The target is an HPr domain-containing protein from Enterovibrio, possibly a single domain of it. The binder is an antibody Fv, numbered sequentially along each chain.

Target sequence: MEEHVKAKVWLTGGFDLHVRPAARLARLMQGYDARVELAETVDGPWVCATRQAALVRLKLRSDYPVYIRASGQDKIAAMSVIVDCLEGVDCQQRENR

Starting design: VH: EVQLVQSGPELKKPGASVKVSCKASGYGATGHIMNWVRQAPGQGLEWMGWINKDTGKQTYADDFKGRFVFSLDTSVSTAYLQISSLKAEDTAVYYCERPTLRGNWGQGTLVTVSS VL: DIQVTQSPSSLSASVGDRVTITCITSTDVSGFVNWYQQKPGKVPKLLISGSSFLHPGVPSRFSGSGSGTDFTLTISSLQPEDVATYYCLQDFGPPLTFGQGTKVEIK

Structure prediction before any mutation:
């Protein structure tokens, strides 16, 4: 049984997890011994952050938060990284900000 | 790192108005929710409400519906709290805060209302 | 509105003691409880979010747990610099609600 850490992230205006940012996020998350998942609602459905095609299908909106959960040995480090990415620090490179 | 810098302390008489500013600056300053939190002297924290800068929607806790108004000037990355018809019980420190996992708080603005 | 009841209101403990602070919500908040530390004369500092996610840079002696309506902040070995007032906040949805605070002192 794995314990999750949870987070809720309010996206910045203009954020868009399209093909390039989704690929970048998926690659970044593969570097961690952790399962990181995103959802549009608190109850899911949950999408694995290493699955680019599934990330692109998420309907992320600026007027609702994105829900994140992480488990595994690297869960704290992985959570910190994906939160920085989604809050517009790393994932919006060369994107409209 | 995001910094929230608030305007300086205010001394006001009952019946006056005050406008507290909260300027966001620094790397990653582009969050779309700004909370306002009150702390009366010697008391706990109270959530007053928030403003969503993307939609302009203001949400107030029940005790803060009326005389308290949140606003934005996005051209200078600044949020405002305006309190009208000031009362002695409005004496408090007012904080702005971004609801991020980094927990960015302004330094607080003391508003003192006294005769 | 979701009510939040924090206990105890104050406590006094010795350096090295395990300290536990409890936060109870009137309804299930899906684990969205934050814990803040406020030292005298300072701004609040986020310690834990999502009931158990320890903010980077917070000492590992702090931990959070709980689910449903019952949430706990634990300091495994109280240190002199931990003298502060601690607040929980339900962050599930508006209106957000702080607990009334727990003042922690050293004996």
């Amino acid at each position: 049984m794995e314990e999750h850490v949870k987070a809720k992230v309010w996206l910045t205006g203009g954020f868009d997890l399209h093909v390039r940012p989704a690929a970048r996020l998926a690659r970044l998350m593969q570097g961690y011994d952790a399962r990181v998942e995103l959802a549009e609602t608190v109850d899911g459905p949950w999408v694995c952050a290493t699955r680019q095609a599934a990330l692109v299908r998420l309907k992320l909106r600026s007027d609702y938060p994105v829900y994140i959960r992480a488990s595994g040995q690297d869960k704290i480090a992985a959570m910190s990284v994906i939160v920085d990415c989604l809050e517009g620090v790393d994932c919006q490179q060369r994107e409209n900000r | 790192e995001v910094q929230l810098v608030q305007s300086g302390p205010e001394l006001k008489k009952p019946g006056a108005s005050v406008k507290v500013s909260c300027k966001a600056s620094g790397y990653g300053a582009t969050g779309h929710i700004m909370n306002w939190v009150r702390q009366a002297p010697g008391q706990g924290l109270e959530w007053m409400g928030w403003i969503n800068k993307d939609t302009g929607k203001q949400t107030y806790a029940d005790d803060f519906k009326g005389r308290f108004v949140f606003s934005l000037d996005t051209s200078v990355s600044t949020a405002y709290l305006q309190i009208s018809s000031l009362k002695a019980e409005d004496t408090a420190v007012y904080y702005c805060e971004r609801p991020t996992l980094r927990g960015n708080w302004g330094q607080g603005t003391l508003v003192t209302v006294s005769s | 509105d979701i009510q939040v009841t924090q206990s105890p209101s104050s406590l006094s403990a010795s350096v090295g003691d395990r300290v536990t602070i409890t936060c109870i919500t009137s309804t299930d908040v899906s684990g969205f409880v934050n814990w803040y530390q406020q030292k005298p004369g300072k701004v609040p500092k986020l310690l834990i979010s999502g009931s158990s996610f320890l903010h980077p840079g917070v000492p590992s002696r702090f931990s959070g747990s709980g689910s449903g309506t019952d949430f706990t902040l634990t300091i495994s070995s109280l240190q002199p610099e931990d003298v502060a007032t601690y607040y929980c906040l339900q962050d599930f949805g508006p209106p957000l609600t702080f607990g009334q605070g727990t003042k922690v002192e050293i004996k």

The target site spans a strand (Val5 to Val9), a helix face (Ile76 to Glu87) and loops carrying Trp10, Val42, Asp43 and Ser62. All structures and binding outcomes here are computed, not measured.

## Step 1: heavy-chain I33V + light-chain D91Q

The predicted verdict on I33V + D91Q is a large loss. In the starting design, heavy-chain Ile33 rests against target Trp10, while light-chain Asp91 holds target Lys8 by a salt bridge and a backbone hydrogen bond. The variant has no reliable pose. Removing the charge is a plausible cause, but the mutations cannot be separated.

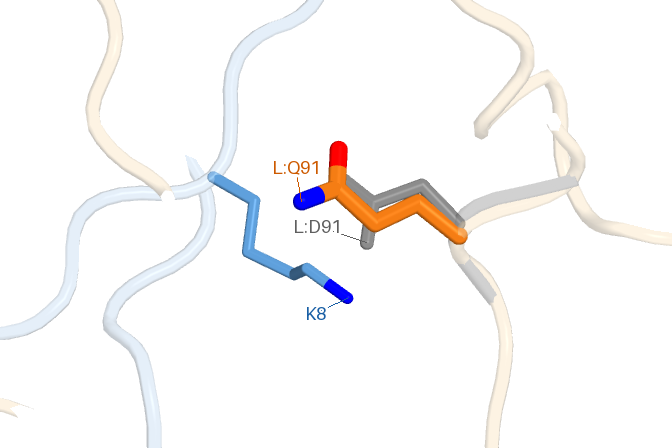
Light-chain D91Q overlaid on the earlier pose by target Lys8, with the old side chain gray, the new orange and target residues blue. These views use one predicted model apiece and draw its polar contacts as dashes; the text counts only contacts that most of the models share.

## Step 2: heavy-chain P99I

Following P99I, the modelled complex is less stable. Proline and isoleucine both only graze target Trp10, and isoleucine also brushes Glu87. Neighboring heavy-chain residues gain contacts with target Thr12 and Gly13, so the contacts do not explain the loss.

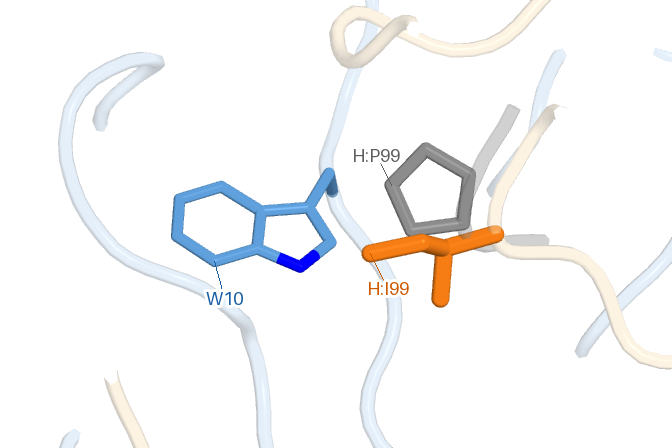
Heavy-chain P99I beside target Trp10.

## Step 3: heavy-chain Y27L + light-chain F53Y

Under Y27L + F53Y, predicted affinity hardly moves. Heavy-chain position 27 goes from no lasting contact to grazing target Val89. Light-chain Tyr53 keeps phenylalanine's packing on target Val5, Ile76 and Met79 and adds a hydrogen bond to the Ser80 backbone. The starting design remains the current lead.

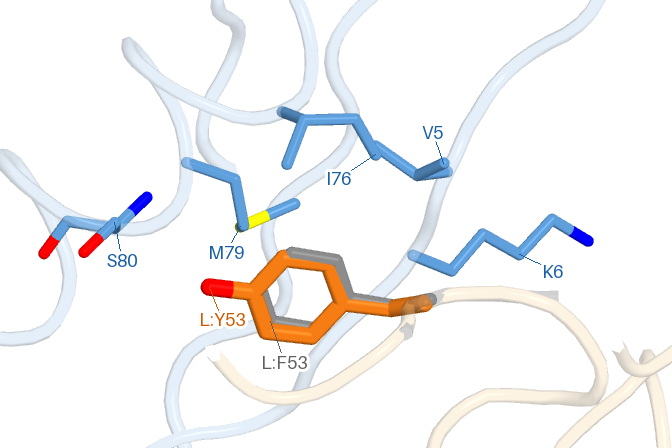
Light-chain F53Y with target Val5, Ile76, Met79 and Ser80.

## Step 4: light-chain S30K

Per the model, binding after S30K improves. Lysine keeps serine's backbone hydrogen bond to target Lys6, lies against Val42 and forms a salt bridge with Asp43. Its length and charge appear to suit this loop, where a hydrophobic residue adjoins an acid. S30K joins the current lead.

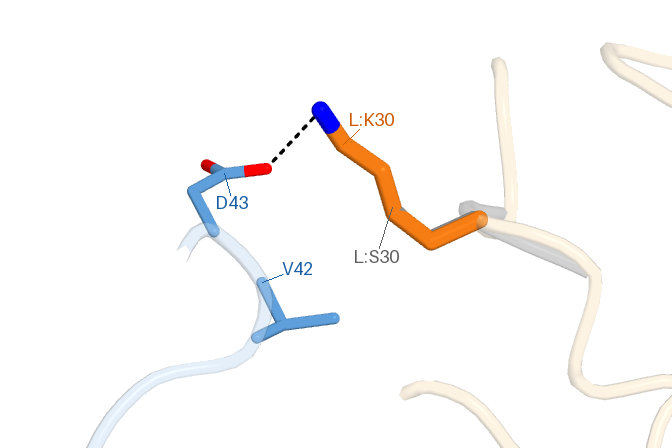
Light-chain S30K with target Val42 and Asp43.

## Step 5: heavy-chain R102E

If the binder takes on R102E, its engagement with the target will likely be severely impaired. Arginine forms a salt bridge with target Asp84, whereas glutamate finds no stable partner. The lost pairing probably matters, and a negative charge is a poor match for this acidic stretch of helix.

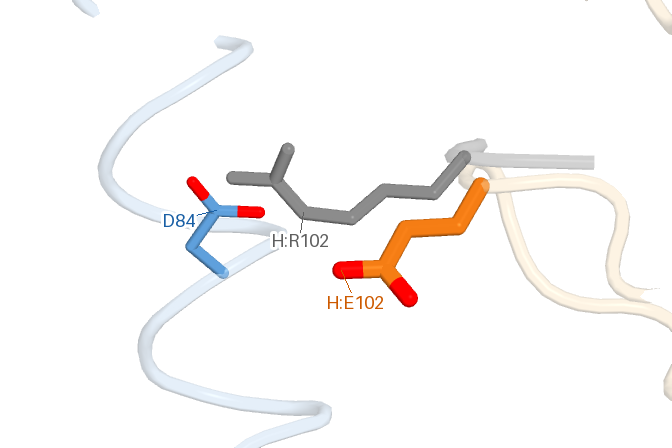
Heavy-chain R102E near target Asp84.

## Step 6: light-chain G31Y

For G31Y, the predicted verdict is a loss. Glycine only skims target Lys6, while tyrosine packs against Lys6 and Val42. However, light-chain Lys30 loses its hydrogen bond and salt bridge, and light-chain Phe32 leaves target Ala7. The ring seems to disturb more useful neighbors.

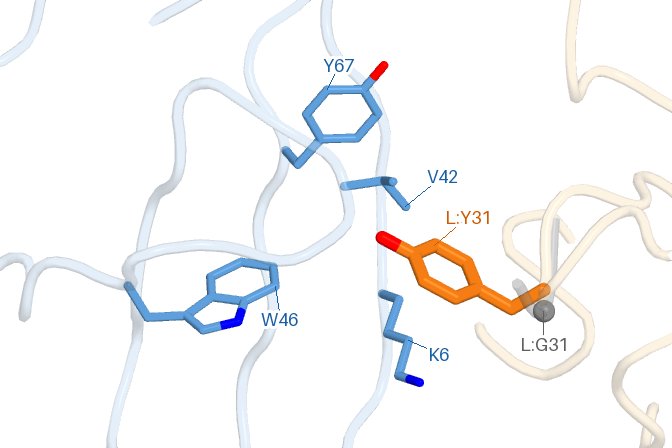
Light-chain G31Y among target Lys6, Val42, Trp46 and Tyr67.

## Step 7: light-chain D91P

Following D91P, the modelled complex is far less stable. Proline keeps a backbone hydrogen bond to target Lys8 and packs against it, but the salt bridge disappears, as does the hydrogen bond from light-chain Phe92 to Lys8. Packing apparently cannot replace these polar contacts.

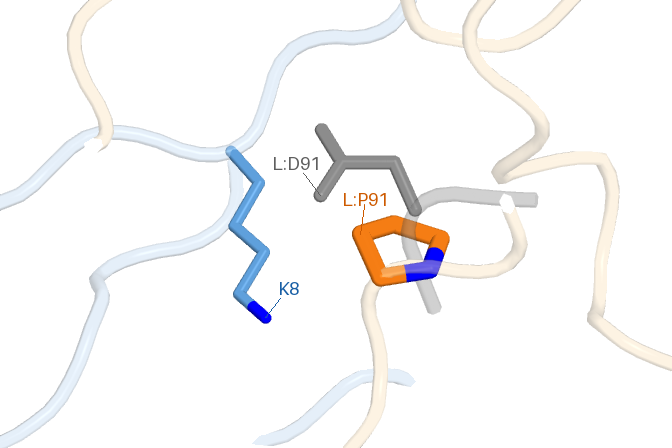
Light-chain D91P beside target Lys8.

## Step 8: heavy-chain H32K + R102Y

Under H32K + R102Y, predicted affinity falls. Heavy-chain Lys32 extends histidine's contact with target Leu11 to Thr12, Gly13 and Ser62. Heavy-chain Tyr102 trades the salt bridge to target Asp84 for a hydrogen bond and packing on Asp84 and Val89. That trade may outweigh the added contacts, though neither mutation is tested alone.

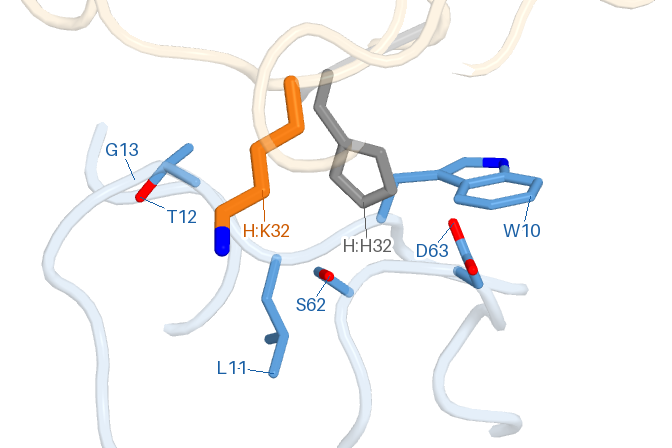
Heavy-chain H32K with target Trp10 to Gly13, Ser62 and Asp63.

## Step 9: heavy-chain L101Q

Per the model, L101Q strengthens binding relative to the current lead. Glutamine preserves leucine's packing on target Ala7 and Val83, adds a hydrogen bond to the Lys8 backbone, and bonds to Glu87 through its own backbone. Its amide plausibly satisfies a polar group that leucine cannot. Elsewhere, heavy-chain His32 gains a hydrogen bond to the target Thr12 backbone, and light-chain Phe53 leaves target Val5. L101Q is carried forward.

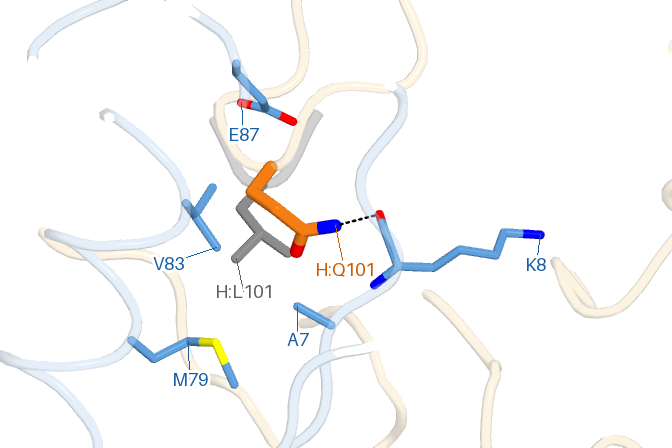
Heavy-chain L101Q among target Ala7, Lys8, Met79, Val83 and Glu87.

## Step 10: light-chain S52G

If the binder takes on S52G, its engagement will likely be preserved. Serine grazes target His4 and Val5, and glycine grazes Val5 and Ile76, suggesting that this position contributes little. Heavy-chain His32 loses its bond to target Thr12 without evident cost. The current lead keeps serine.

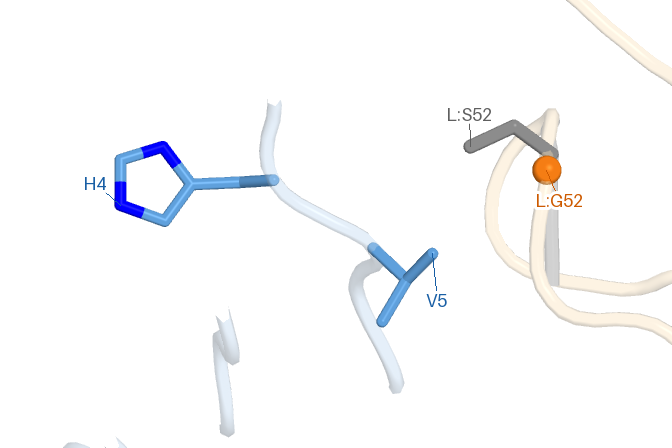
Light-chain S52G near target His4 and Val5.

## Step 11: light-chain D91W

The predicted verdict on D91W is a large loss. Aspartate's salt bridge and backbone hydrogen bond to target Lys8 give way to a complex with no dependable pose. Tryptophan is bulky, but the trait it shares with glutamine and proline is the missing negative charge, which is the likelier common cause.

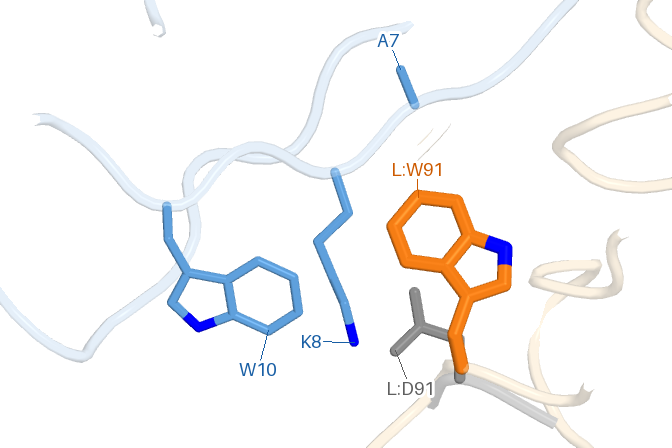
Light-chain D91W with target Ala7, Lys8 and Trp10.

## Step 12: light-chain G50R + D91R

Following G50R + D91R, the modelled complex is much less stable. Light-chain Gly50 lightly touches target Lys6, and Asp91 pairs with target Lys8. With arginine at both positions, no convincing pose emerges. Repulsion from the lysines is plausible, but losing Asp91 could be enough by itself.

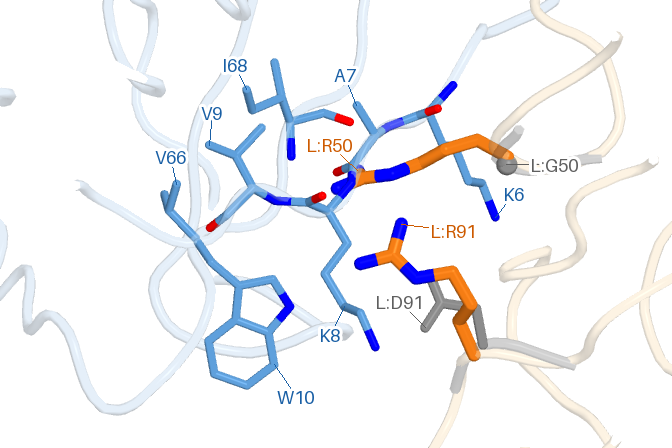
Light-chain G50R + D91R overlaid on the earlier pose, with target Lys6 to Trp10, Val66 and Ile68.

## Step 13: heavy-chain R102V

Under R102V, predicted affinity drops sharply. Arginine bridges to target Asp84, despite lying near the like-charged target Arg94, while valine makes no persistent contact. Since a neutral residue also does badly, the missing bridge explains the losses here better than repulsion alone.

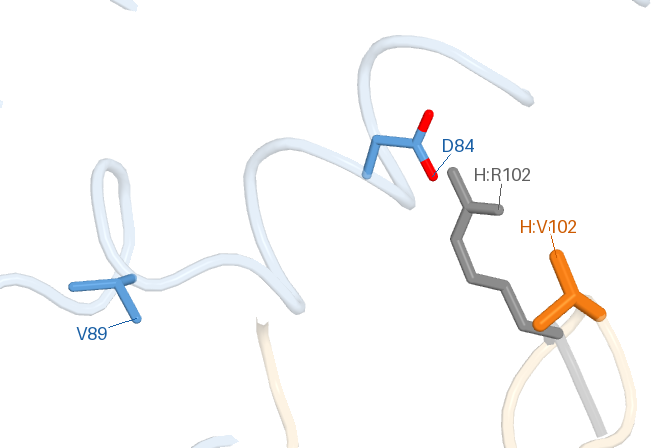
Heavy-chain R102V near target Asp84 and Val89.

## Step 14: heavy-chain P99D + light-chain F92L

Per the model, binding after P99D + F92L moves upward. Heavy-chain Asp99 retains proline's packing on target Trp10 and adds a hydrogen bond to it, presumably at the indole NH. Light-chain Leu92 keeps the backbone hydrogen bond to target Lys8 but loses phenylalanine's contact with Val42. The new bond may help, though neither mutation is isolated. Both enter the current lead.

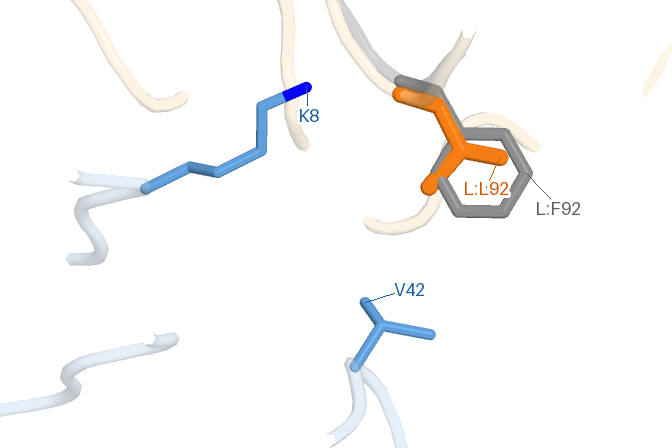
Light-chain F92L with target Lys8 and Val42.

## Step 15: light-chain F32L + F53L

If the binder takes on F32L + F53L, its engagement will likely stay about the same. Light-chain Leu32 keeps contact with target Lys8 and Tyr67 but gives up Lys6, Ala7 and Val42. Light-chain position 53 shifts from target Ile76, Met79 and Ser80 to Val5, and heavy-chain Gln101 loses its bond to target Lys8. The contacts do not show why this costs so little. The pair is not adopted.

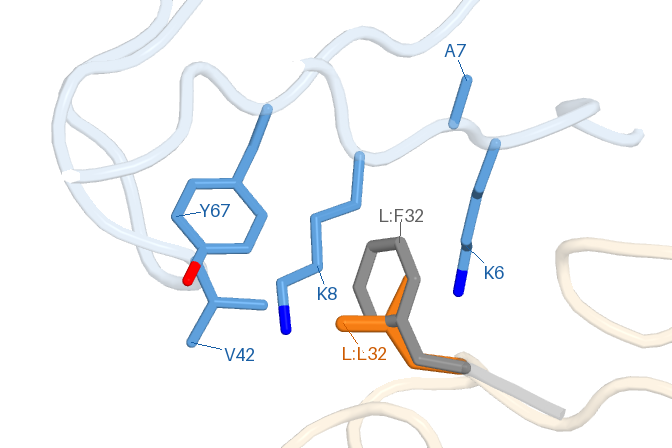
Light-chain F32L among target Lys6, Ala7, Lys8, Val42 and Tyr67.

## Step 16: light-chain F53L

For F53L alone, the predicted verdict is neutral. Leucine again exchanges the target helix for Val5, and heavy-chain Gln101 again loses its bond to target Lys8. A new salt bridge from heavy-chain Arg102 to target Glu87 may compensate. An aromatic ring seems optional at position 53, and the current lead stands.

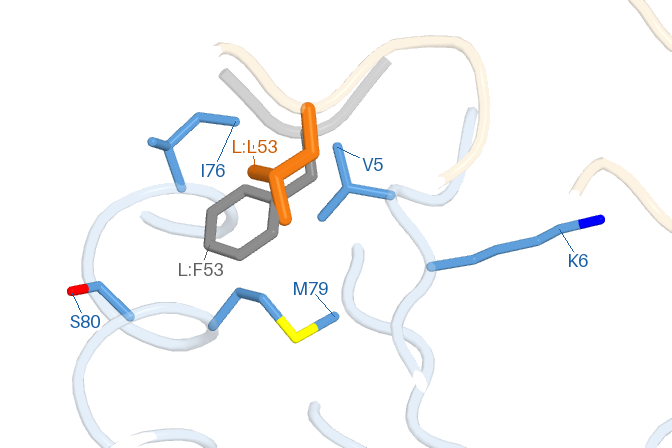
Light-chain F53L with target Val5, Lys6, Ile76, Met79 and Ser80.

## What the target wants

The best design carries heavy-chain P99D + L101Q and light-chain S30K + F92L. It has a confidently modelled interface and is predicted to bind far better than the start.

Final design: VH: EVQLVQSGPELKKPGASVKVSCKASGYGATGHIMNWVRQAPGQGLEWMGWINKDTGKQTYADDFKGRFVFSLDTSVSTAYLQISSLKAEDTAVYYCERDTQRGNWGQGTLVTVSS VL: DIQVTQSPSSLSASVGDRVTITCITSTDVKGFVNWYQQKPGKVPKLLISGSSFLHPGVPSRFSGSGSGTDFTLTISSLQPEDVATYYCLQDLGPPLTFGQGTKVEIK

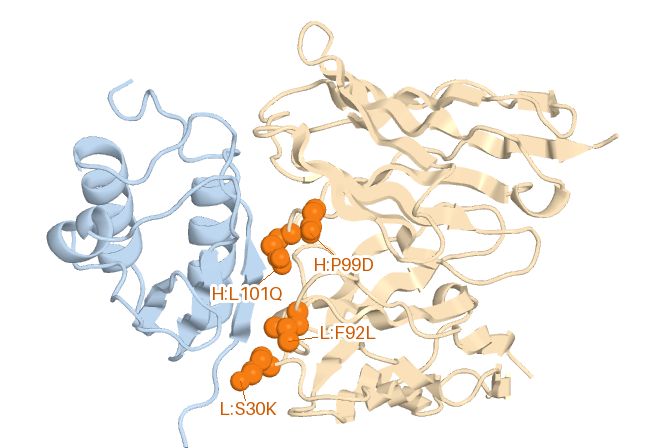
The final complex, with the target pale blue, the binder pale orange and side chains that differ from the start as orange spheres.

Above all, the predictions favor two charge pairs: light-chain Asp91 with target Lys8, and heavy-chain Arg102 with target Asp84. They also favor a long, positive side chain at light-chain 30 to reach target Asp43, and an amide at heavy-chain 101 that can pack on target Val83 while bonding to the Lys8 backbone.

Target Trp10 is surrounded by heavy-chain His32, Ile33, Trp50 and Asp99, with the aspartate favored only in combination with light-chain Leu92. Light-chain 32 and 53 supply hydrophobic packing and tolerate leucine.

The predictions argue against removing either key charge, placing a bulky ring at light-chain 31, or putting isoleucine at heavy-chain 99. Added packing does not appear to repay a lost salt bridge at this site.